Student: The target is the ester cyclase from Ahniella affigens.

Target sequence: MKTQSRWSHTLKRMLATCLAILGIGGMPCPGSASDHILEQNKALVRQVYEQGLSRGEFKVPYTSDFIGHGGNRTFDHAAGLAEAKGFRTAFPDLEARVDLILAEGDLVSARWTATGTNTGAAMGIPATGKRVQISGTAVFRIQDGAIAEEWTSGDNLGLMRQLGLLPAALTTPSPKEAAQR

Starting binder: MEEFTEEELIIMLEFILIVFIDYDNDDPDDGPFPGWMGFSDEEIEFLKEVAEILLERYERLERQR

Predicted complex (target, then binder):
């Protein structure tokens, strides 16, 4: 009882000080707490590419209910990780960098570029020996320091073309070109 | 019309087939390879057109042997 009385006064002073520092008392400190969260979220997303894809360091946390959105399907974290590891096997020298990164609220948008030499076989890709450069975009929703949702789009047809898995000149004809045939 | 060797046609057709198999698979980890996340329905329709063209050229080469 006696220790609780002293601690109650000290605790109230500590809580008031912490609330003032954090801005919880309704006294915003412009550009402090909000900027730190946005920078933390951007740092998480940068790690996905520059440490995950580039180095095999897949340490960014994902929520247990994570959902990813690709072309025609959704995927869970395990499926996305398997794809990333498959690309690293096909391209053992894979390097991915973030060219642009923006954050607002709980969203992070990134434009990335990946390069590599196809000296391995994985993902149905034979070892072609070809060097590739592919760009793409992704949007991430961050929840409490973990990735909760992802919308991703990479240049898959461009990758196939650079690997010689599609004809380089075989594109969809324009209406004018189709009519001239 | 670009000429492709028989080997080039086979490589392209085999990979496109793998893409079709993976596209039809509801579980990306259940296929013969780690799943591909990024193909849209429109890209798949384009690849079907490409595959038809490549298969016709391959069949032409086989008839000429």
């Amino acid at each position: 009882m006696k220790t609780q009385s002293r601690w109650s006064h000290t605790l109230k002073r500590m809580l008031a000080t912490c609330l003032a520092i954090l801005g919880i008392g309704g006294m915003p400190c412009p550009g402090s707490a909000s900027d730190h969260i946005l920078e933390q979220n951007k740092a998480l997303v940068r790690q996905v590419y520059e440490q995950g894809l580039s180095r095999g360091e897949f340490k960014v946390p994902y929520t247990s209910d994570f959902i990813g959105h690709g072309g025609n399907r959704t995927f869970d974290h395990a499926a996305g990780l398997a794809e990333a590891k498959g690309f690293r096997t096909a391209f053992p020298d894979l390097e991915a960098r973030v060219d642009l990164i923006l954050a607002e609220g709980d969203l992070v948008s990134a434009r990335w570029t990946a390069t590599g030499t196809n000296t391995g076989a994985a993902m149905g890709i034979p070892a072609t020996g070809k060097r590739v450069q592919i760009s793409g975009t992704a949007v991430f929703r961050i929840q409490d320091g973990a990735i909760a949702e992802e919308w991703t789009s990479g240049d898959n047809l461009g990758l196939m073309r650079q690997l010689g898995l599609l004809p380089a000149a075989l594109t969809t004809p324009s209406p004018k070109e189709a009519a001239q045939r | 019309m670009e000429e492709f060797t028989e080997e080039e046609l086979i490589i392209m057709l085999e990979f496109i087939l793998i893409v079709f198999i993976d596209y039809d698979n509801d579980d990306p980890d259940d296929g013969p390879f780690p799943g591909w996340m990024g193909f849209s329905d429109e890209e798949i329709e384009f690849l079907k057109e490409v595959a038809e063209i490549l298969l016709e050229r391959y069949e032409r080469l086989e008839r000429q042997r």

All structures and binding outcomes here are predicted by computation, not measured in a laboratory.

How does the binder mutation V50->Q fare?

Tutor: It ranks far worse, so the starting design remains the reference. V50, in the binder's second helix, rests against the target's L166, P167 and L170. With glutamine, no reliable binding arrangement emerges, probably because a polar amide suits that greasy patch poorly.

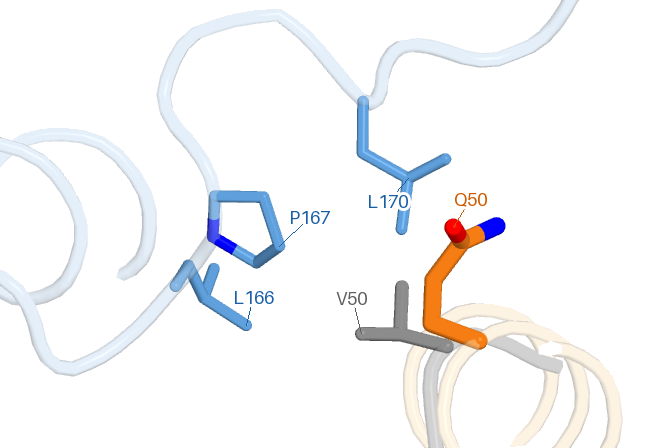
V50->Q overlaid on the earlier pose near L166, P167 and L170, with the old side chain gray, the new one orange and target residues blue. Each close-up shows one of several predicted models, with close polar atoms joined by dashes; the text counts only contacts that most of the models share.

Student: What about P28->E, in the binder's loop?

Tutor: The ranking is about level, and the reference stays. Proline lies against the target's R73, while glutamate only grazes it. Despite their opposite charges, no salt bridge appears.

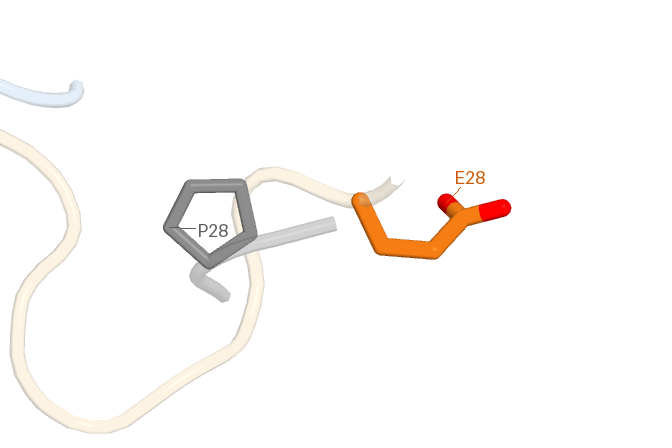
P28->E, with the old binder overlaid on the new pose and no target residue near enough to draw.

Student: And S40->T, further along that loop?

Tutor: Again it ranks much the same, so S40 stays. Serine brushes the target's G71 and N72. Threonine, with an extra methyl, settles against G71 without evident benefit.

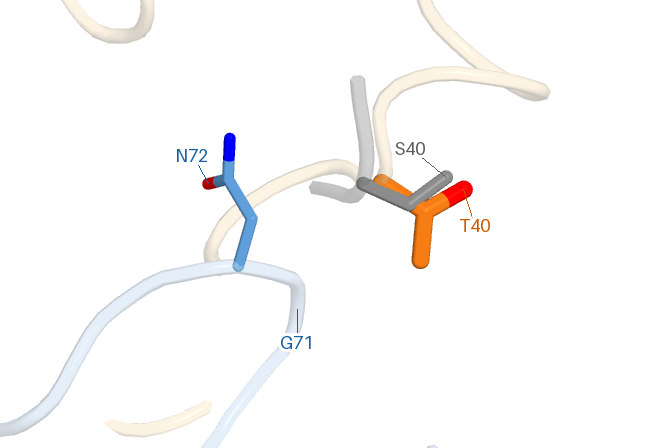
S40->T beside the target's G71 and N72.

Student: What does F46->Y do in the second helix?

Tutor: It ranks better and becomes the reference. Both rings lean on the target's L157, so the contacts don't explain the gain. Tyrosine's hydroxyl may suit a partly exposed position.

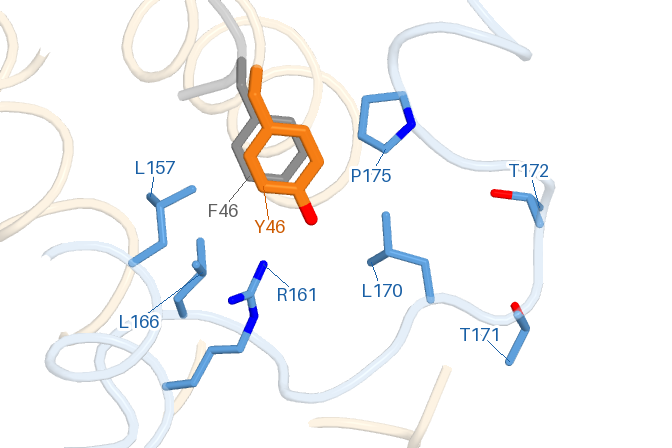
F46->Y with nearby target residues, including L157, R161 and L166.

Student: How does F39->M compare?

Tutor: Far worse, and it is dropped. F39, in the binder's loop, covers the target's N156, L157 and M160, whereas the methionine variant has no dependable pose. A flexible chain may be a poor substitute for a broad, rigid ring.

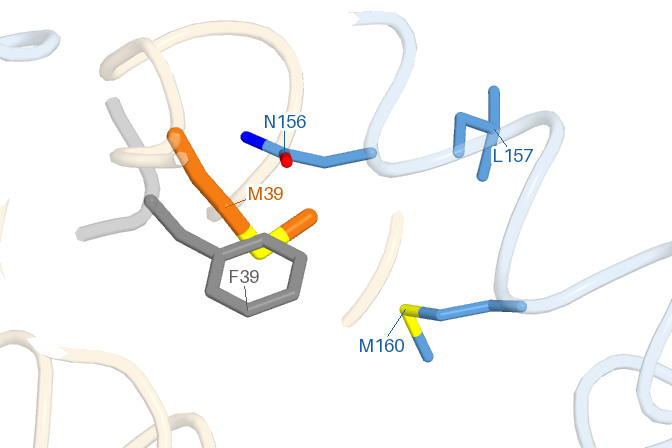
F39->M near the target's N156, L157 and M160.

Student: What happens with G35->L in the same loop?

Tutor: The design ranks worse, so glycine stays. Its backbone hydrogen-bonds to the target's E83, while leucine only skims E83 and R73. The binder's P28, P32 and P34 also lose contacts, suggesting that the loop needs glycine's small size or backbone freedom here.

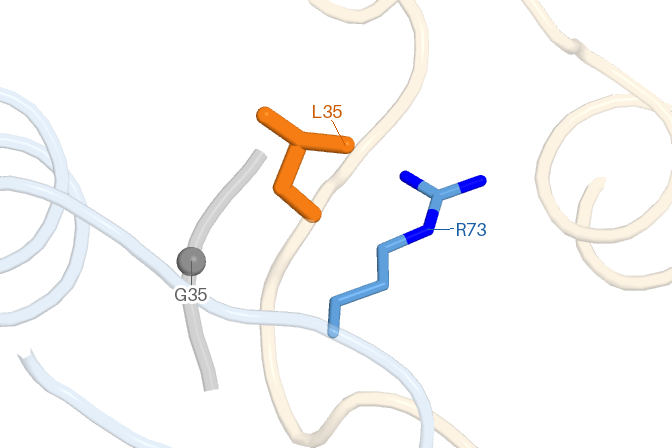
G35->L near the target's R73, with the old binder overlaid on the new pose.

Student: And G38->A?

Tutor: This one ranks better and is carried forward. Glycine hardly reaches the target's G71 and N156. Alanine forms a backbone-to-backbone hydrogen bond with G71 and touches R73, while the binder's S40 also meets G71. The methyl may steady the loop.

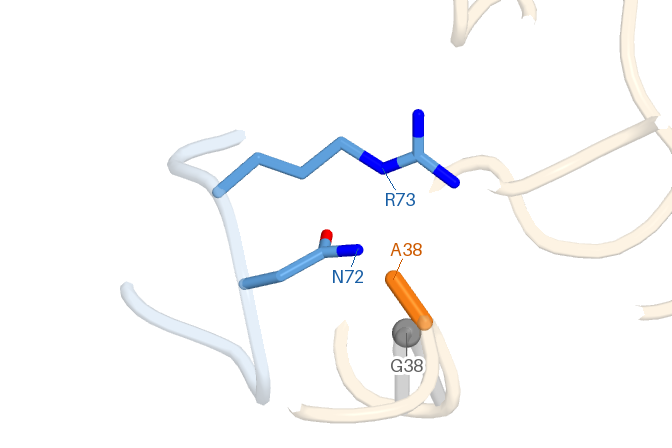
G38->A beside the target's N72 and R73.

Student: The next round combines I11->R, P32->L and E43->Q. How does it rank?

Tutor: Better, and all three enter the reference. In the first helix, R11 lies against the target's L165, which isoleucine only grazed. In the loop, L32 keeps proline's contact with the target's M123. In the second helix, Q43 retains the target's L157 and adds a hydrogen bond to N156. The binder's W36 also shifts toward the target's I134 and S153. This round alone cannot apportion the credit.

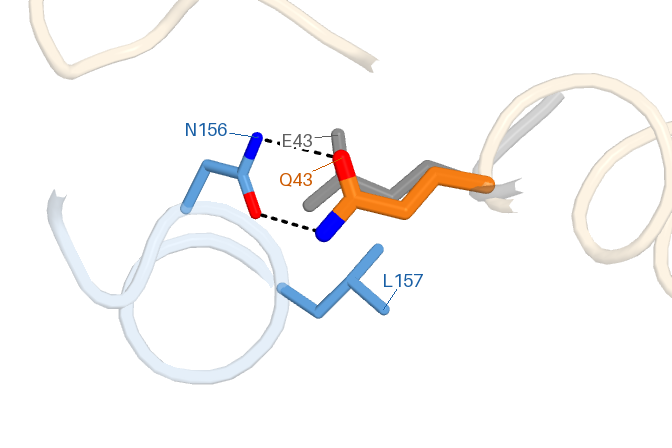
E43->Q beside the target's N156 and L157.

Student: What comes of V50->F?

Tutor: It ranks far worse, and valine stays. In this reference valine touches the target's P167, while phenylalanine also reaches L166, A169 and L170, so more contact does not guarantee improvement. Given the glutamine result, this site seems to prefer something both compact and nonpolar.

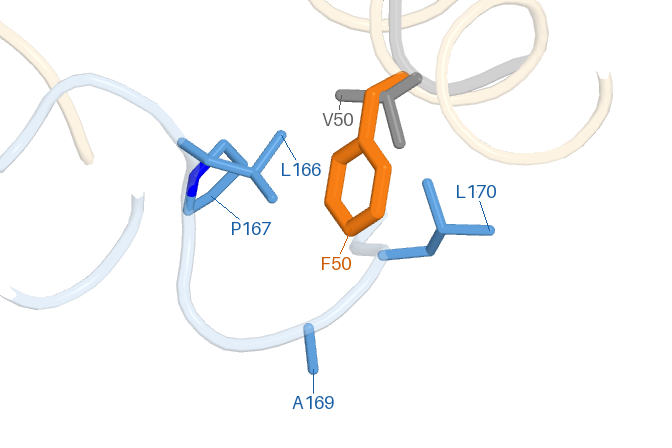
V50->F among the target's L166, P167, A169 and L170.

Student: What if Q43->E restores the original residue?

Tutor: The result ranks far worse, so Q43 stays. Glutamate still touches the target's L157 but loses the hydrogen bond to N156. The two side chains are similar in shape, but only glutamine is neutral and can donate a hydrogen bond. With R11 and L32 unchanged, this shows that Q43 matters in its own right.

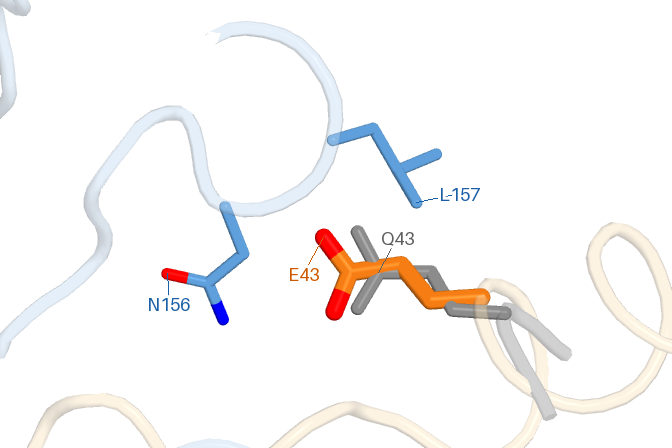
Q43->E next to the target's N156 and L157.

Student: How about Y23->H, F39->M and I53->Q together?

Tutor: They rank worse and are set aside. In the first helix, H23 loses tyrosine's backbone hydrogen bond to the target's R73. M39 keeps only M160 of phenylalanine's three target partners. In the second helix, Q53 trades the target's P173 for L170 and T171, hydrogen-bonding to the latter. The earlier F39->M result makes it a suspect, but the effects are mixed together.

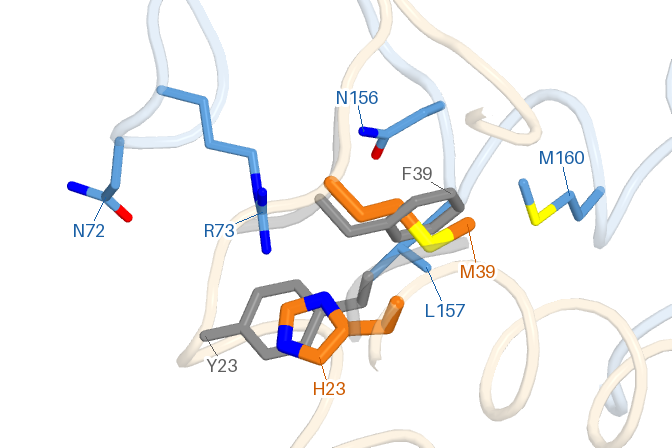
F39->M and Y23->H with the target's N72, R73, N156, L157 and M160.

Student: And P28->E with F39->M and I53->Q?

Tutor: That also ranks worse, leaving the reference unchanged. Like proline in this reference, E28 scarcely reaches the target's R73. M39 merely brushes the target's N72, N156 and L157, and Q53 moves from P173 to L170. The binder's F15 and I18 also slip off the target's G124. No single mutation can be blamed.

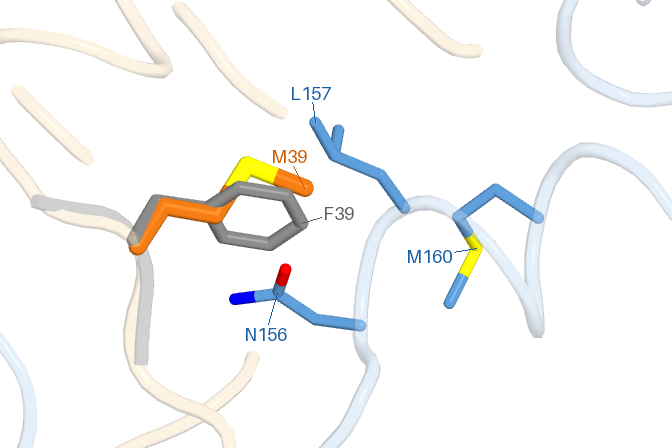
F39->M by the target's N156, L157 and M160.

Student: Where does Q43->V land?

Tutor: It ranks far worse and is discarded. Valine keeps the contact with the target's L157, but its side chain cannot hydrogen-bond to N156. Both glutamate and valine lose that bond, which points to the amide as the useful feature.

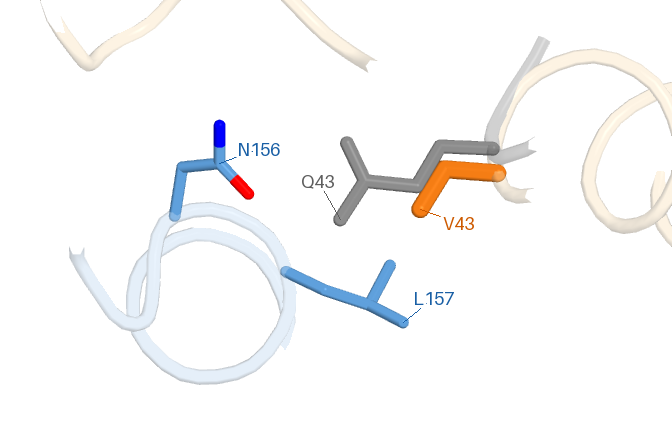
Q43->V alongside the target's N156 and L157.

Student: What about P34->K in the loop?

Tutor: Its rank is essentially unchanged, and P34 stays. Proline sits against the target's F75, A79 and E83. Lysine keeps the first two and hydrogen-bonds to E83 through its backbone, with no salt bridge. Proline's ring appears dispensable here.

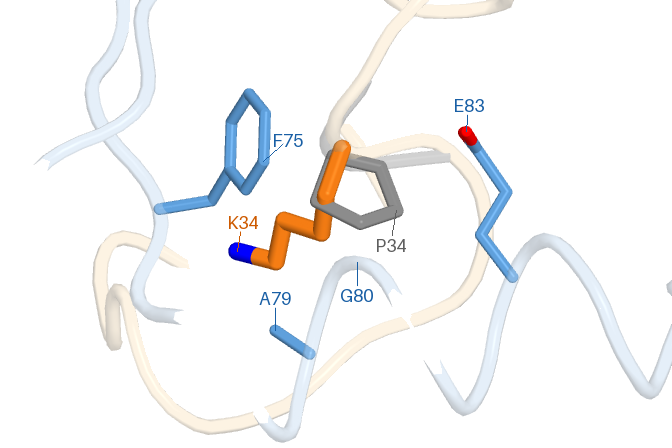
P34->K near the target's F75, A79, G80 and E83.

Student: How do F39->Y, L47->I and R57->E do as a set?

Tutor: They rank far worse, and none is kept. Y39 still covers the target's N156, L157 and M160. In the second helix, I47 still meets the target's L157, and position 57 has no lasting target contact either way. The contacts leave the drop unexplained, though a buried hydroxyl or altered helix packing could contribute.

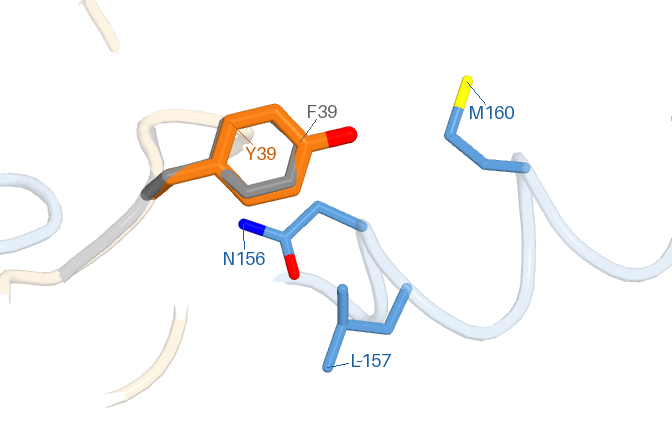
F39->Y against the target's N156, L157 and M160.

Student: And E2->R, R11->N and F33->I?

Tutor: This combination ranks far worse, so the reference holds. Position 2, near the binder's start, has no consistent target contact with either residue. The shorter N11 only grazes the target's L165, and I33, in the loop, loosens phenylalanine's hold on M123. The binder's L32 loses M123 too. Reduced packing is a plausible cause, but the mutations are not separated.

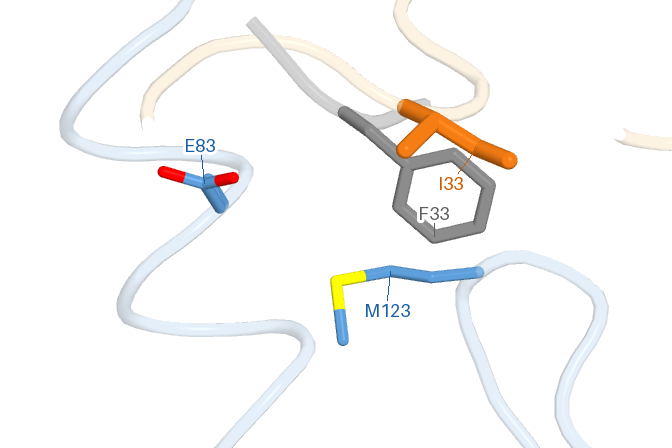
F33->I near the target's E83 and M123.

Student: What does F39->M do alone on the current reference?

Tutor: It ranks worse, so phenylalanine stays. Methionine reaches the same target residues, N156, L157 and M160, but the binder's W36 loses the target's I134 and S153, and P34 loses F75. The ring may help position the surrounding loop.

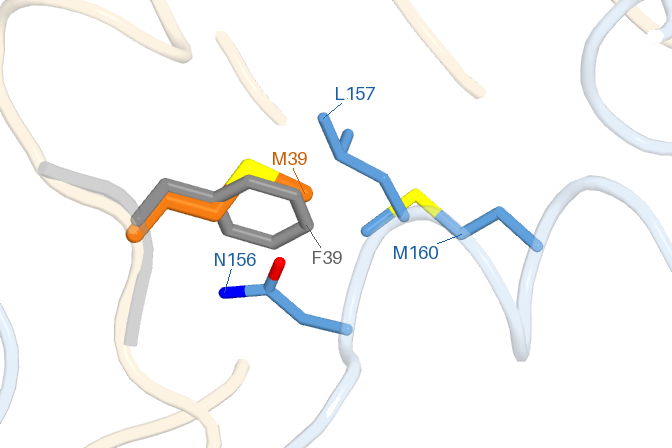
F39->M with the target's N156, L157 and M160.

Student: Which design is best overall?

Tutor: The one carrying I11->R, P32->L, G38->A, E43->Q and F46->Y. It ranks far better than the start, and its interface is predicted with confidence.

Final binder: MEEFTEEELIRMLEFILIVFIDYDNDDPDDGLFPGWMAFSDEQIEYLKEVAEILLERYERLERQR

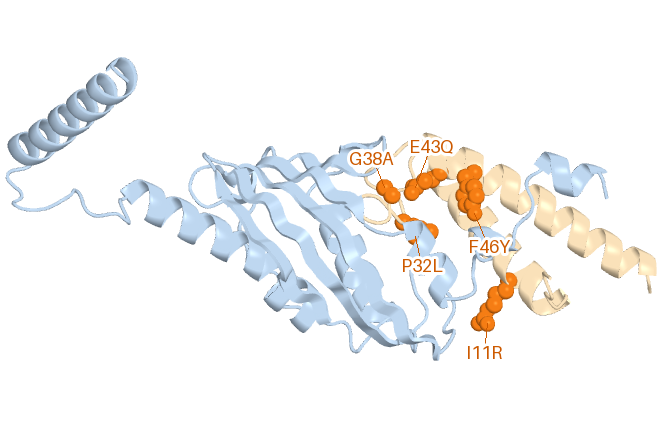
The final complex, with the target pale blue, the binder pale orange and side chains that differ from the start as orange spheres.

Student: What does this target want from a binder?

Tutor: The predictions favor nonpolar packing with a few well-placed hydrogen bonds. Around the target's N156, L157 and M160, they favor phenylalanine at binder position 39, glutamine's neutral amide at 43 and tyrosine at 46. Against the target's P167, they favor a compact hydrophobic residue at 50.

In the binder's loop, they favor glycine at 35, whose backbone bonds to the target's E83, and alanine at 38. The binder's W36 nestles against the target's F87, W112 and I134, while its M12 and F15 cover the target's L165 and nearby hydrophobic residues, although those three binder positions are never varied. Positions 28, 34 and 40 tolerate the substitutions tried.

The predictions argue against leucine at 35, methionine at 39, glutamate or valine at 43, and a polar or bulky side chain at 50, even when it touches more of the target.